# Nanobody replacements against a Streptomyces ABM domain-containing protein

The starting design was a 122-residue nanobody (VHH) that sat against a helix and the adjoining loop of its target, an ABM domain-containing protein from Streptomyces.

Target sequence: MDEAHRFHLTVTASGRLVMQGWWESETTARRKFTSWVGEYGSMPGARITLTDEQQGSVLTTWPGEG

Starting nanobody: QVQLQESGGGLVQAGGSLRLSCAASGSISSILFMGWYRQAPGKEREFVATITSSGRTNYADSVKGRFTISRDNAKNTVYLQMNSLKPEDTAVYYCAVLSPSPYNLFTLDRYWGQGTQVTVSS

In silico complex, binder last:
């Protein structure tokens, strides 16, 4: 497992990839999630997703569940 | 906690202009983006415009070309310049911010002002 690529953050807008990145630290990745929501989250159709690729689980999304 | 104070609403004839202001205070260093929403009687609250800290803007299609959102970072204030107003713009206009929750830094909360009435007469 490449530890530098464990936490994956994506931004899509209406299904199109706008930005993505990978981080080794969950804390850093969650701070990047917040920053990217601030920058991209108000775009029409925006969805930002943080995934732990080692565990295969979604940690958080924007917009929130519901 | 973020407190929001709107001002600038009022009564105006169709074709006229108004400028709304919203001053943010409290825990303002954590604000992610700010914006304006509006709610007409009997309708759901709808998006009008947003602006990010870097100045990126987004508008609802119904207001593009007529409304301009801007921000004064030194005053932590957002403005909505509304030109060419129509009776359909009549609504209570709410300022809103998105900010991390004080209870969980990974949960994002939206904070709302109390609203300012805009009435456009024909």
């Amino acid at each position: 497992m490449d530890e530098a690529h464990r936490f994956h953050l994506t931004v899509t807008a209406s299904g199109r990839l706008v930005m993505q990145g990978w981080w080794e630290s969950e804390t850093t990745a969650r701070r990047k999630f917040t920053s990217w929501v601030g920058e991209y989250g108000s775009m029409p159709g925006a969805r930002i997703t943080l995934t732990d690729e080692q565990q295969g689980s979604v940690l958080t999304t924007w917009p929130g569940e519901g | 906690q973020v407190q929001l104070q709107e001002s600038g609403g009022g009564l105006v004839q169709a074709g006229g202009s108004l400028r709304l202001s919203c001053a943010a205070s409290g825990s303002i260093s954590s604000i992610l983006f700010m914006g304006w929403y509006r709610q007409a009687p009997g309708k759901e609250r709808e998006f009008v415009a947003t602006i990010t800290s870097s100045g990126r803007t987004n508008y609802a299609d119904s207001v593009k070309g007529r409304f301009t959102i801007s921000r004064d970072n030194a005053k932590n204030t957002v403005y909505l310049q509304m030109n060419s107003l129509k009776p359909e713009d009549t609504a209570v206009y709410y300022c809103a911010v998105l900010s991390p929750s004080p209870y969980n830094l990974f949960t994002l909360d939206r904070y709302w002002g109390q609203g300012t009435q805009v009435t456009v007469s024909s």

Numbering runs sequentially along each chain, without an antibody scheme. All structures and outcomes here are model predictions, untested by experiment.

In CDR1, L32 and F33 lay against the target's helix around T34 and G38, with F33 also reaching G41, S42 and the strand residue W62. CDR2 supplied the polar contacts: T52, S54 and R56 gathered around the target's E39, while T50 and N58 hydrogen-bonded to its S42. In CDR3, L98 and L108 covered the target's W62, L108 also met V37, and F106 rested on R30.

Each candidate was made from, and compared with, the best design so far, called the template.

## T50N

The nanobody's T50 lay against the target's S42 and hydrogen-bonded to it. Asparagine here was expected to reduce affinity. The candidate could not be placed reliably on the target. Asparagine can also form hydrogen bonds, but its longer, unbranched shape may suit this close contact less well.

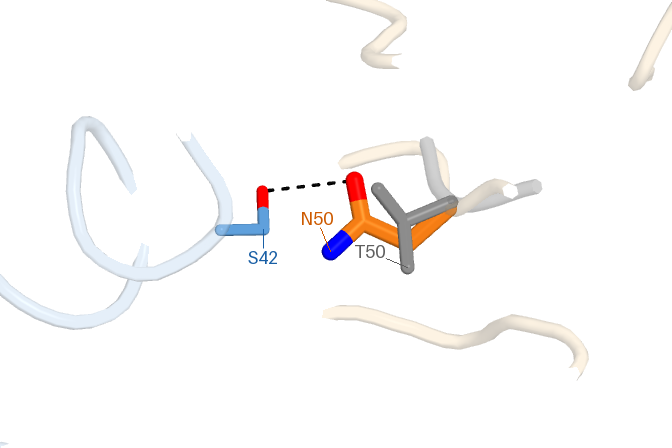
T50N beside the target's S42, with the old side chain gray, the new one orange and target residues blue. In every panel, a dashed line is a polar contact in that particular model; a bond that most other predictions lack is treated as absent in the text.

## Y59R

Y59, in CDR2, made no lasting contact with the target. With arginine, predicted binding was essentially unchanged, and the starting design remained the template. R59 also stayed clear of the target, which probably explains the tolerance.

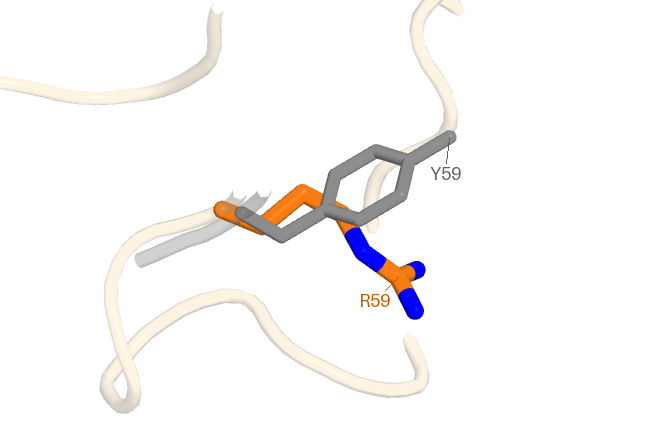
Y59R, with no target residue near enough to be drawn.

## S54Y and L98F

The nanobody's S54 hydrogen-bonded to the target's E39, and its L98 rested on the target's W62. Making both aromatic reduced predicted binding. No dependable binding mode emerged. Either ring might have crowded a site suited to a smaller residue, but their effects could not be separated.

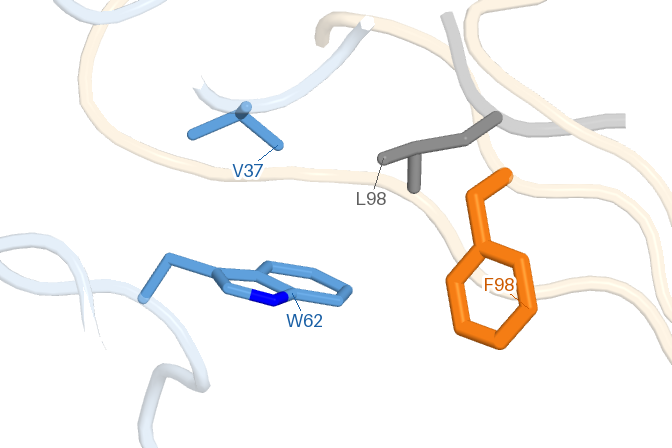
L98F near the target's V37 and W62.

## L32F and L98A

This candidate enlarged L32, which touched the target's T34 and G38, and shortened L98, which lay on the target's W62. The pair was expected to reduce affinity. Its position on the target was uncertain. Extra bulk against the helix, lost cover over the tryptophan, or both may have been responsible.

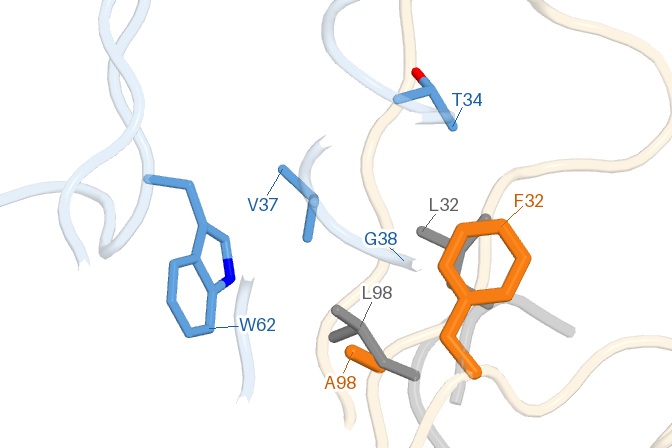
L32F and L98A with the target's T34, V37, G38 and W62.

## F33S and N58E

F33 spanned the target's G38, G41, S42 and W62. N58 hydrogen-bonded to the target's S42, including its backbone, and touched P44. Predicted binding was reduced by the two replacements, and no convincing complex formed. Serine would give up a broad nonpolar surface, while glutamate would bring negative charge toward the target's E39.

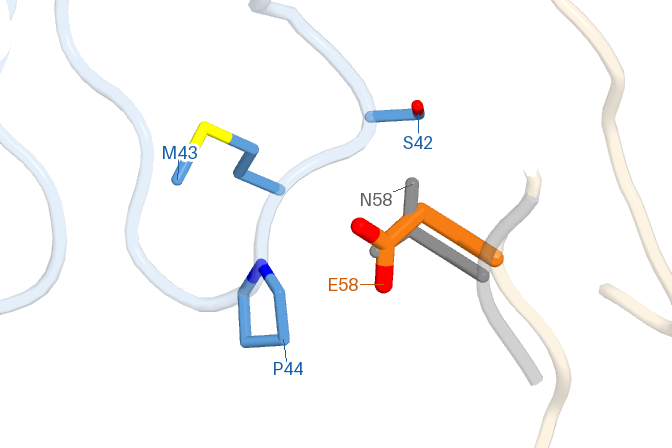
N58E beside the target's S42, M43 and P44.

## F33L and F106Y

Here F33, bridging the target's helix, loop and W62, became leucine, and F106, resting on the target's R30, gained a hydroxyl. Together they were expected to reduce affinity. The candidate had no reliable placement, so the structure could not show which replacement mattered.

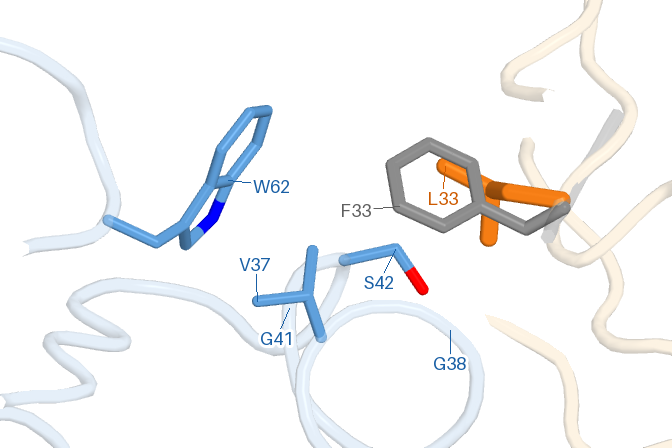
F33L, with the variant laid onto the earlier design's pose, beside the target's V37, G38, G41, S42 and W62.

## F33L

This candidate changed only F33, the ring against the target's G38, G41, S42 and W62. Predicted binding was again reduced, and the placement was again doubtful. F33L was thus enough to explain the preceding result, leaving F106Y unjudged. Glycines leave the target's backbone exposed, and a flat ring probably covers it better than leucine does.

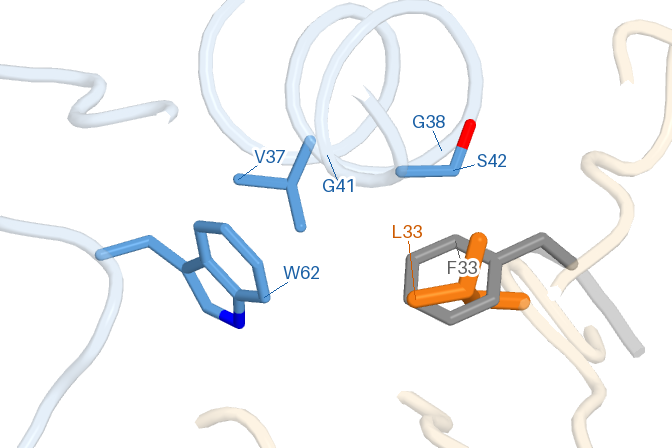
F33L with the target's V37, G38, G41, S42 and W62.

## Y59R and R110F

Y59 was away from the target, and R110 in CDR3 only grazed the target's W62. This pair improved predicted binding, and both replacements entered the template. R59 still made no steady contact, whereas F110 settled against W62. Since Y59R alone had been neutral, the gain probably came from giving the tryptophan an aromatic neighbor.

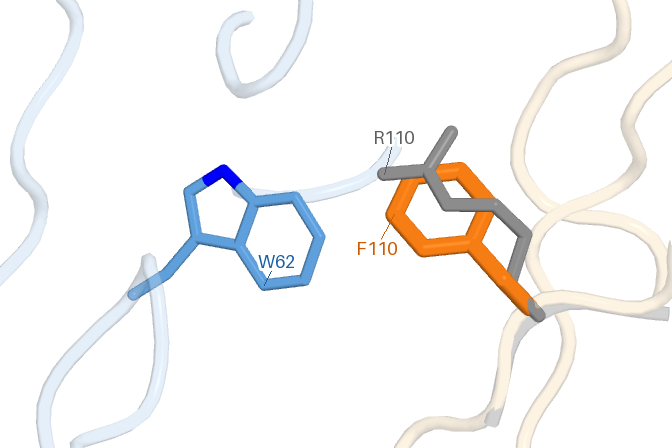
R110F beside the target's W62.

## L32T

The nanobody's L32 lay across the target's T34 and G38. Threonine in its place was expected to reduce affinity sharply. No trustworthy pose was found. The shorter, more polar side chain probably could not reproduce leucine's fit on the helix.

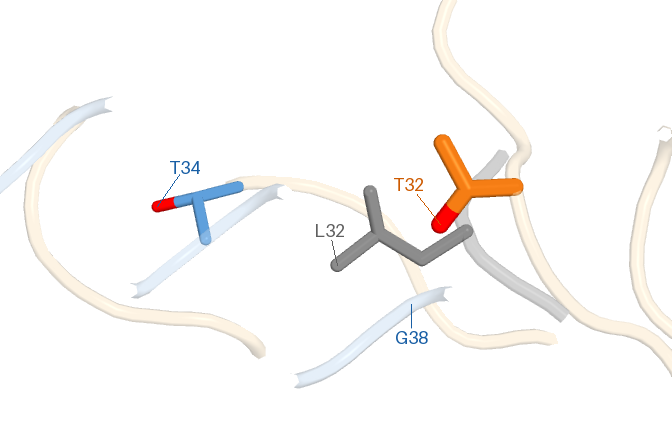
L32T, with the variant laid onto the earlier design's pose, near the target's T34 and G38.

## N58Y and S99L

In the template, N58 hydrogen-bonded to the target's S42 and touched M43, while S99 had no consistent partner. Predicted binding was improved, and both replacements were carried forward.

Y58 lay along the target's S42, M43 and P44 and hydrogen-bonded to the backbone of E39. L99 made no steady contact, and the nanobody's L32 lost touch with the target's G38. Tyrosine's combination of loop coverage and a hydrogen bond was the likelier cause, although this candidate did not isolate it.

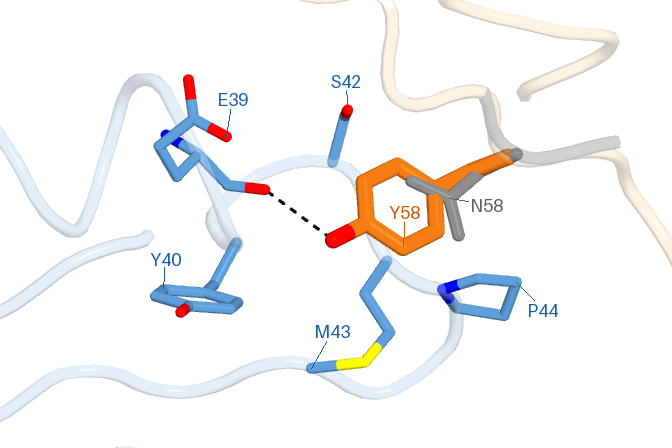
N58Y with the target's E39, Y40, S42, M43 and P44.

## Y58N and F110R

These replacements restored the starting residues at Y58, which covered the target's loop and bonded to the E39 backbone, and F110, which rested on the target's W62. Predicted binding was greatly reduced.

N58 hydrogen-bonded to the target's S42 and touched M43 and P44, but lacked the bond to E39. R110 hardly reached W62. R59 and L99 were still present, which suggested that the earlier gains depended on one or both aromatic residues.

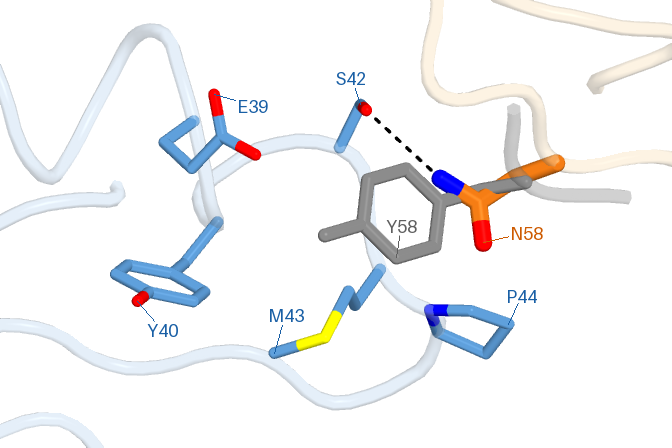
Y58N with the target's E39, Y40, S42, M43 and P44.

## L32H and T52N

The nanobody's L32 touched the target's T34, and its T52 sat against the target's E39. Histidine and asparagine at these positions were expected to reduce affinity substantially. The binding mode became uncertain. Both replacements changed shape and added polarity at close contacts, so either could have contributed.

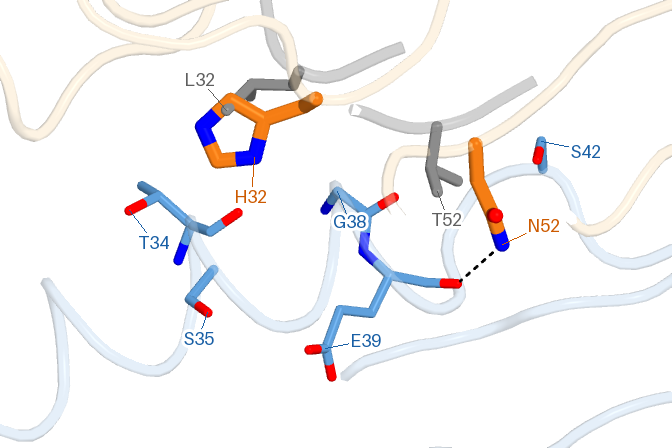
L32H and T52N near the target's T34, S35, G38, E39 and S42.

## R56H and P100M

R56 formed a salt bridge with the target's E39, and P100 only brushed the target's T34. With both replaced, predicted binding was reduced.

H56 had no steady contact. M100 did rest on T34, and the nanobody's L32 regained the target's G38. Histidine is shorter than arginine and mostly uncharged at neutral pH, so the lost salt bridge plausibly outweighed the added packing.

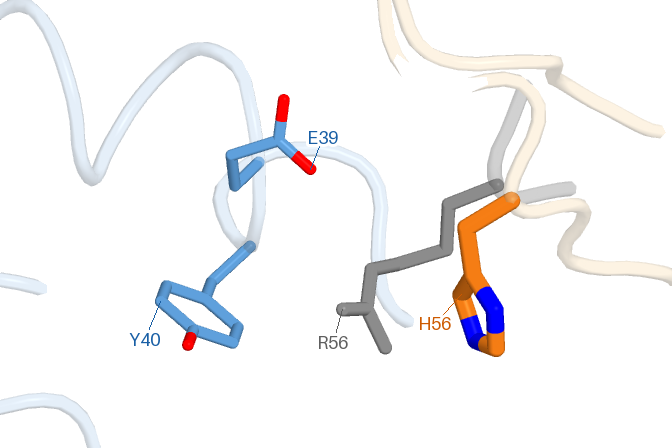
R56H near the target's E39 and Y40.

## T50E and F110Y

T50 touched and hydrogen-bonded to the target's S42, while F110 lay on the target's W62. The candidate showed a large reduction in predicted binding and could not be positioned reliably. Like asparagine earlier, glutamate may have been too long for position 50, though the added hydroxyl at 110 could also have played a part.

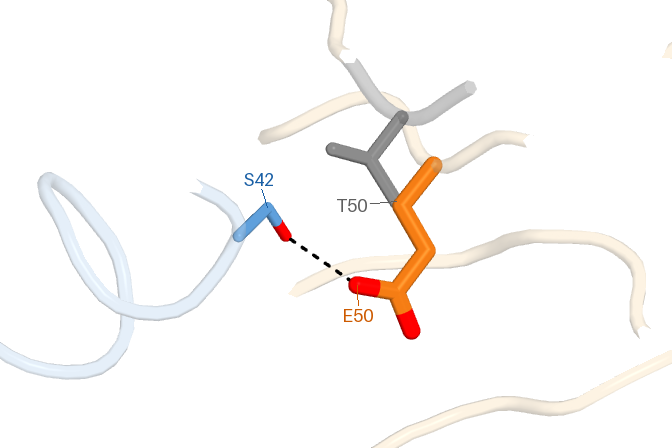
T50E beside the target's S42.

## Y58L

Y58 covered the target's S42, M43 and P44 and hydrogen-bonded to the E39 backbone. Leucine alone was expected to reduce affinity markedly. L58 kept S42 and M43 but lost both P44 and the hydrogen bond. Nonpolar character was apparently insufficient without tyrosine's reach and hydroxyl.

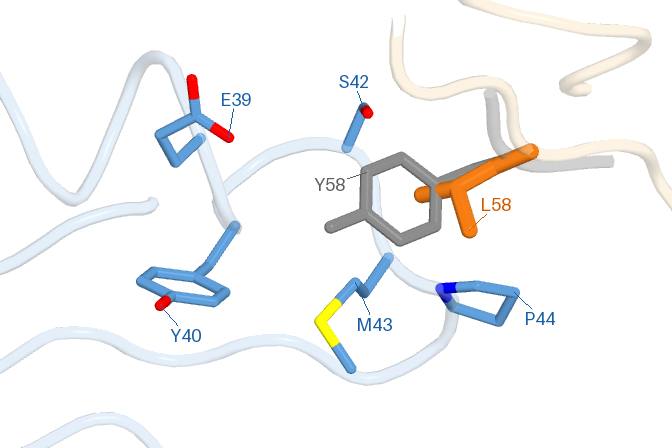
Y58L with the target's E39, Y40, S42, M43 and P44.

## D109I

D109, between L108 and F110 in CDR3, had no lasting target contact. Isoleucine was expected to enhance affinity, and this candidate became the template. I109 had no lasting contact either, so the contacts did not explain the gain. An effect on CDR3's shape or charge was possible.

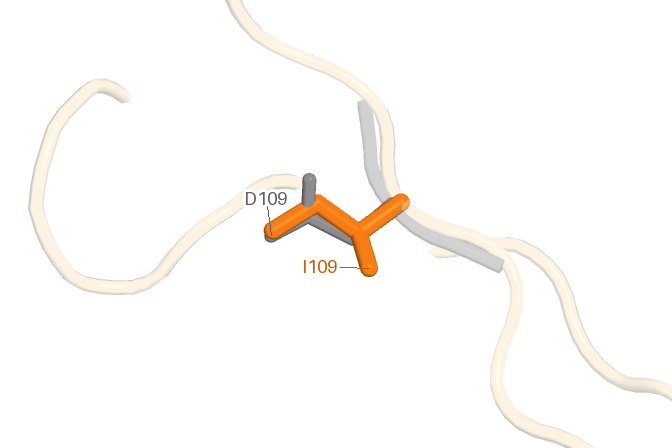
D109I, with no target residue near enough to be drawn.

## L32T

Threonine again replaced L32, which in this template touched the target's T34. Predicted binding was strongly reduced. This time a pose was available, with T32 against the target's G38 instead of T34. That shift suggested that leucine's contact with T34 mattered, and that touching G38 was no substitute.

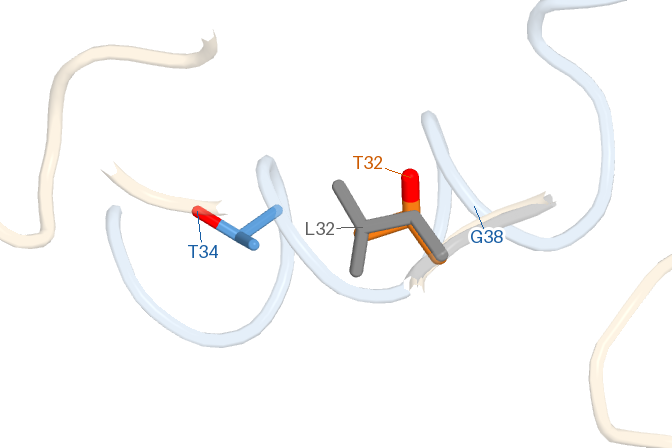
L32T near the target's T34 and G38.

## L32Y and L105F

L32 rested on the target's T34, which L105 in CDR3 only skimmed. Aromatic residues at both positions were expected to reduce affinity considerably.

Y32 touched the target's T34 and G38, while F105 remained marginal. The nanobody's L108 gained contact with T34 but lost the target's W62. The added bulk may have disturbed CDR3's packing on the tryptophan, though neither replacement was tested alone.

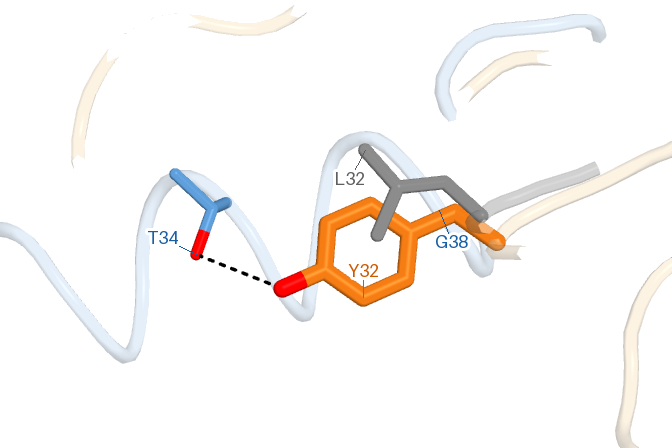
L32Y near the target's T34 and G38.

## F33W and Y58K

F33 lay on the target's G38, S42 and W62, and Y58 covered the target's loop while bonding to the E39 backbone. Predicted binding was greatly reduced, with no credible placement. Tryptophan may have been too large for its site, but losing tyrosine at 58 had already proved costly and could have sufficed.

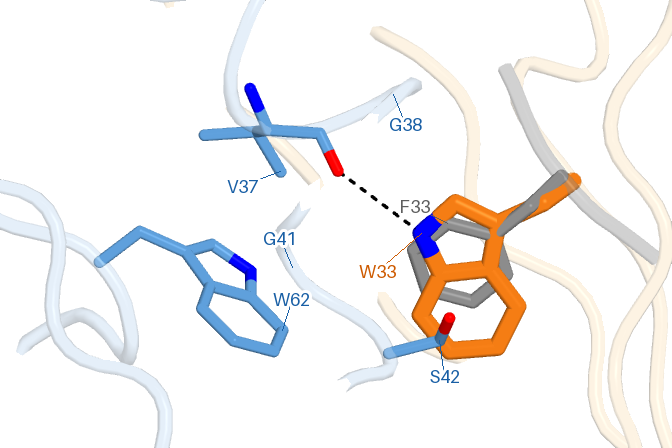
F33W with the target's V37, G38, G41, S42 and W62.

## The final design

The best design was the D109I candidate, carrying N58Y, Y59R, S99L, D109I and R110F. Its predicted binding was greatly improved over the start, and its interface was modelled with confidence. It retained the starting residues around the target's E39, with T52 now also hydrogen-bonding to it.

Final nanobody: QVQLQESGGGLVQAGGSLRLSCAASGSISSILFMGWYRQAPGKEREFVATITSSGRTYRADSVKGRFTISRDNAKNTVYLQMNSLKPEDTAVYYCAVLLPSPYNLFTLIFYWGQGTQVTVSS

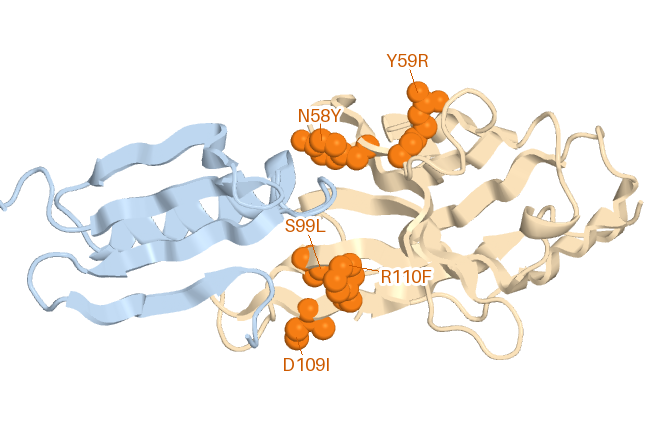
The final complex, with the target pale blue, the nanobody pale orange and side chains that differ from the start as orange spheres.

## What the target wants from a binder

The predictions favored nonpolar cover for the target's W62, supplied by the nanobody's F33, L98, L108 and F110. Along the helix, they favored leucine at 32 against the target's T34 and phenylalanine at 33 over G38. The nanobody's F106 stayed on the target's R30, but its importance was never isolated.

At the end of the helix and in the loop, the predictions favored specific polar partners. The target's E39 was met by small hydroxyl residues at 52 and 54 and arginine at 56, and its S42 by threonine at 50. Tyrosine at 58 joined the two regions, lying along the loop while bonding to the E39 backbone. Outside the contacts, isoleucine at 109 was favored for reasons that remained unclear.

The predictions argued against shrinking 32, 33 or 58 and against lengthening 50. Candidates that put a ring at 32 or gave up the salt bridge at 56 also had weaker predicted binding, although each carried a second replacement.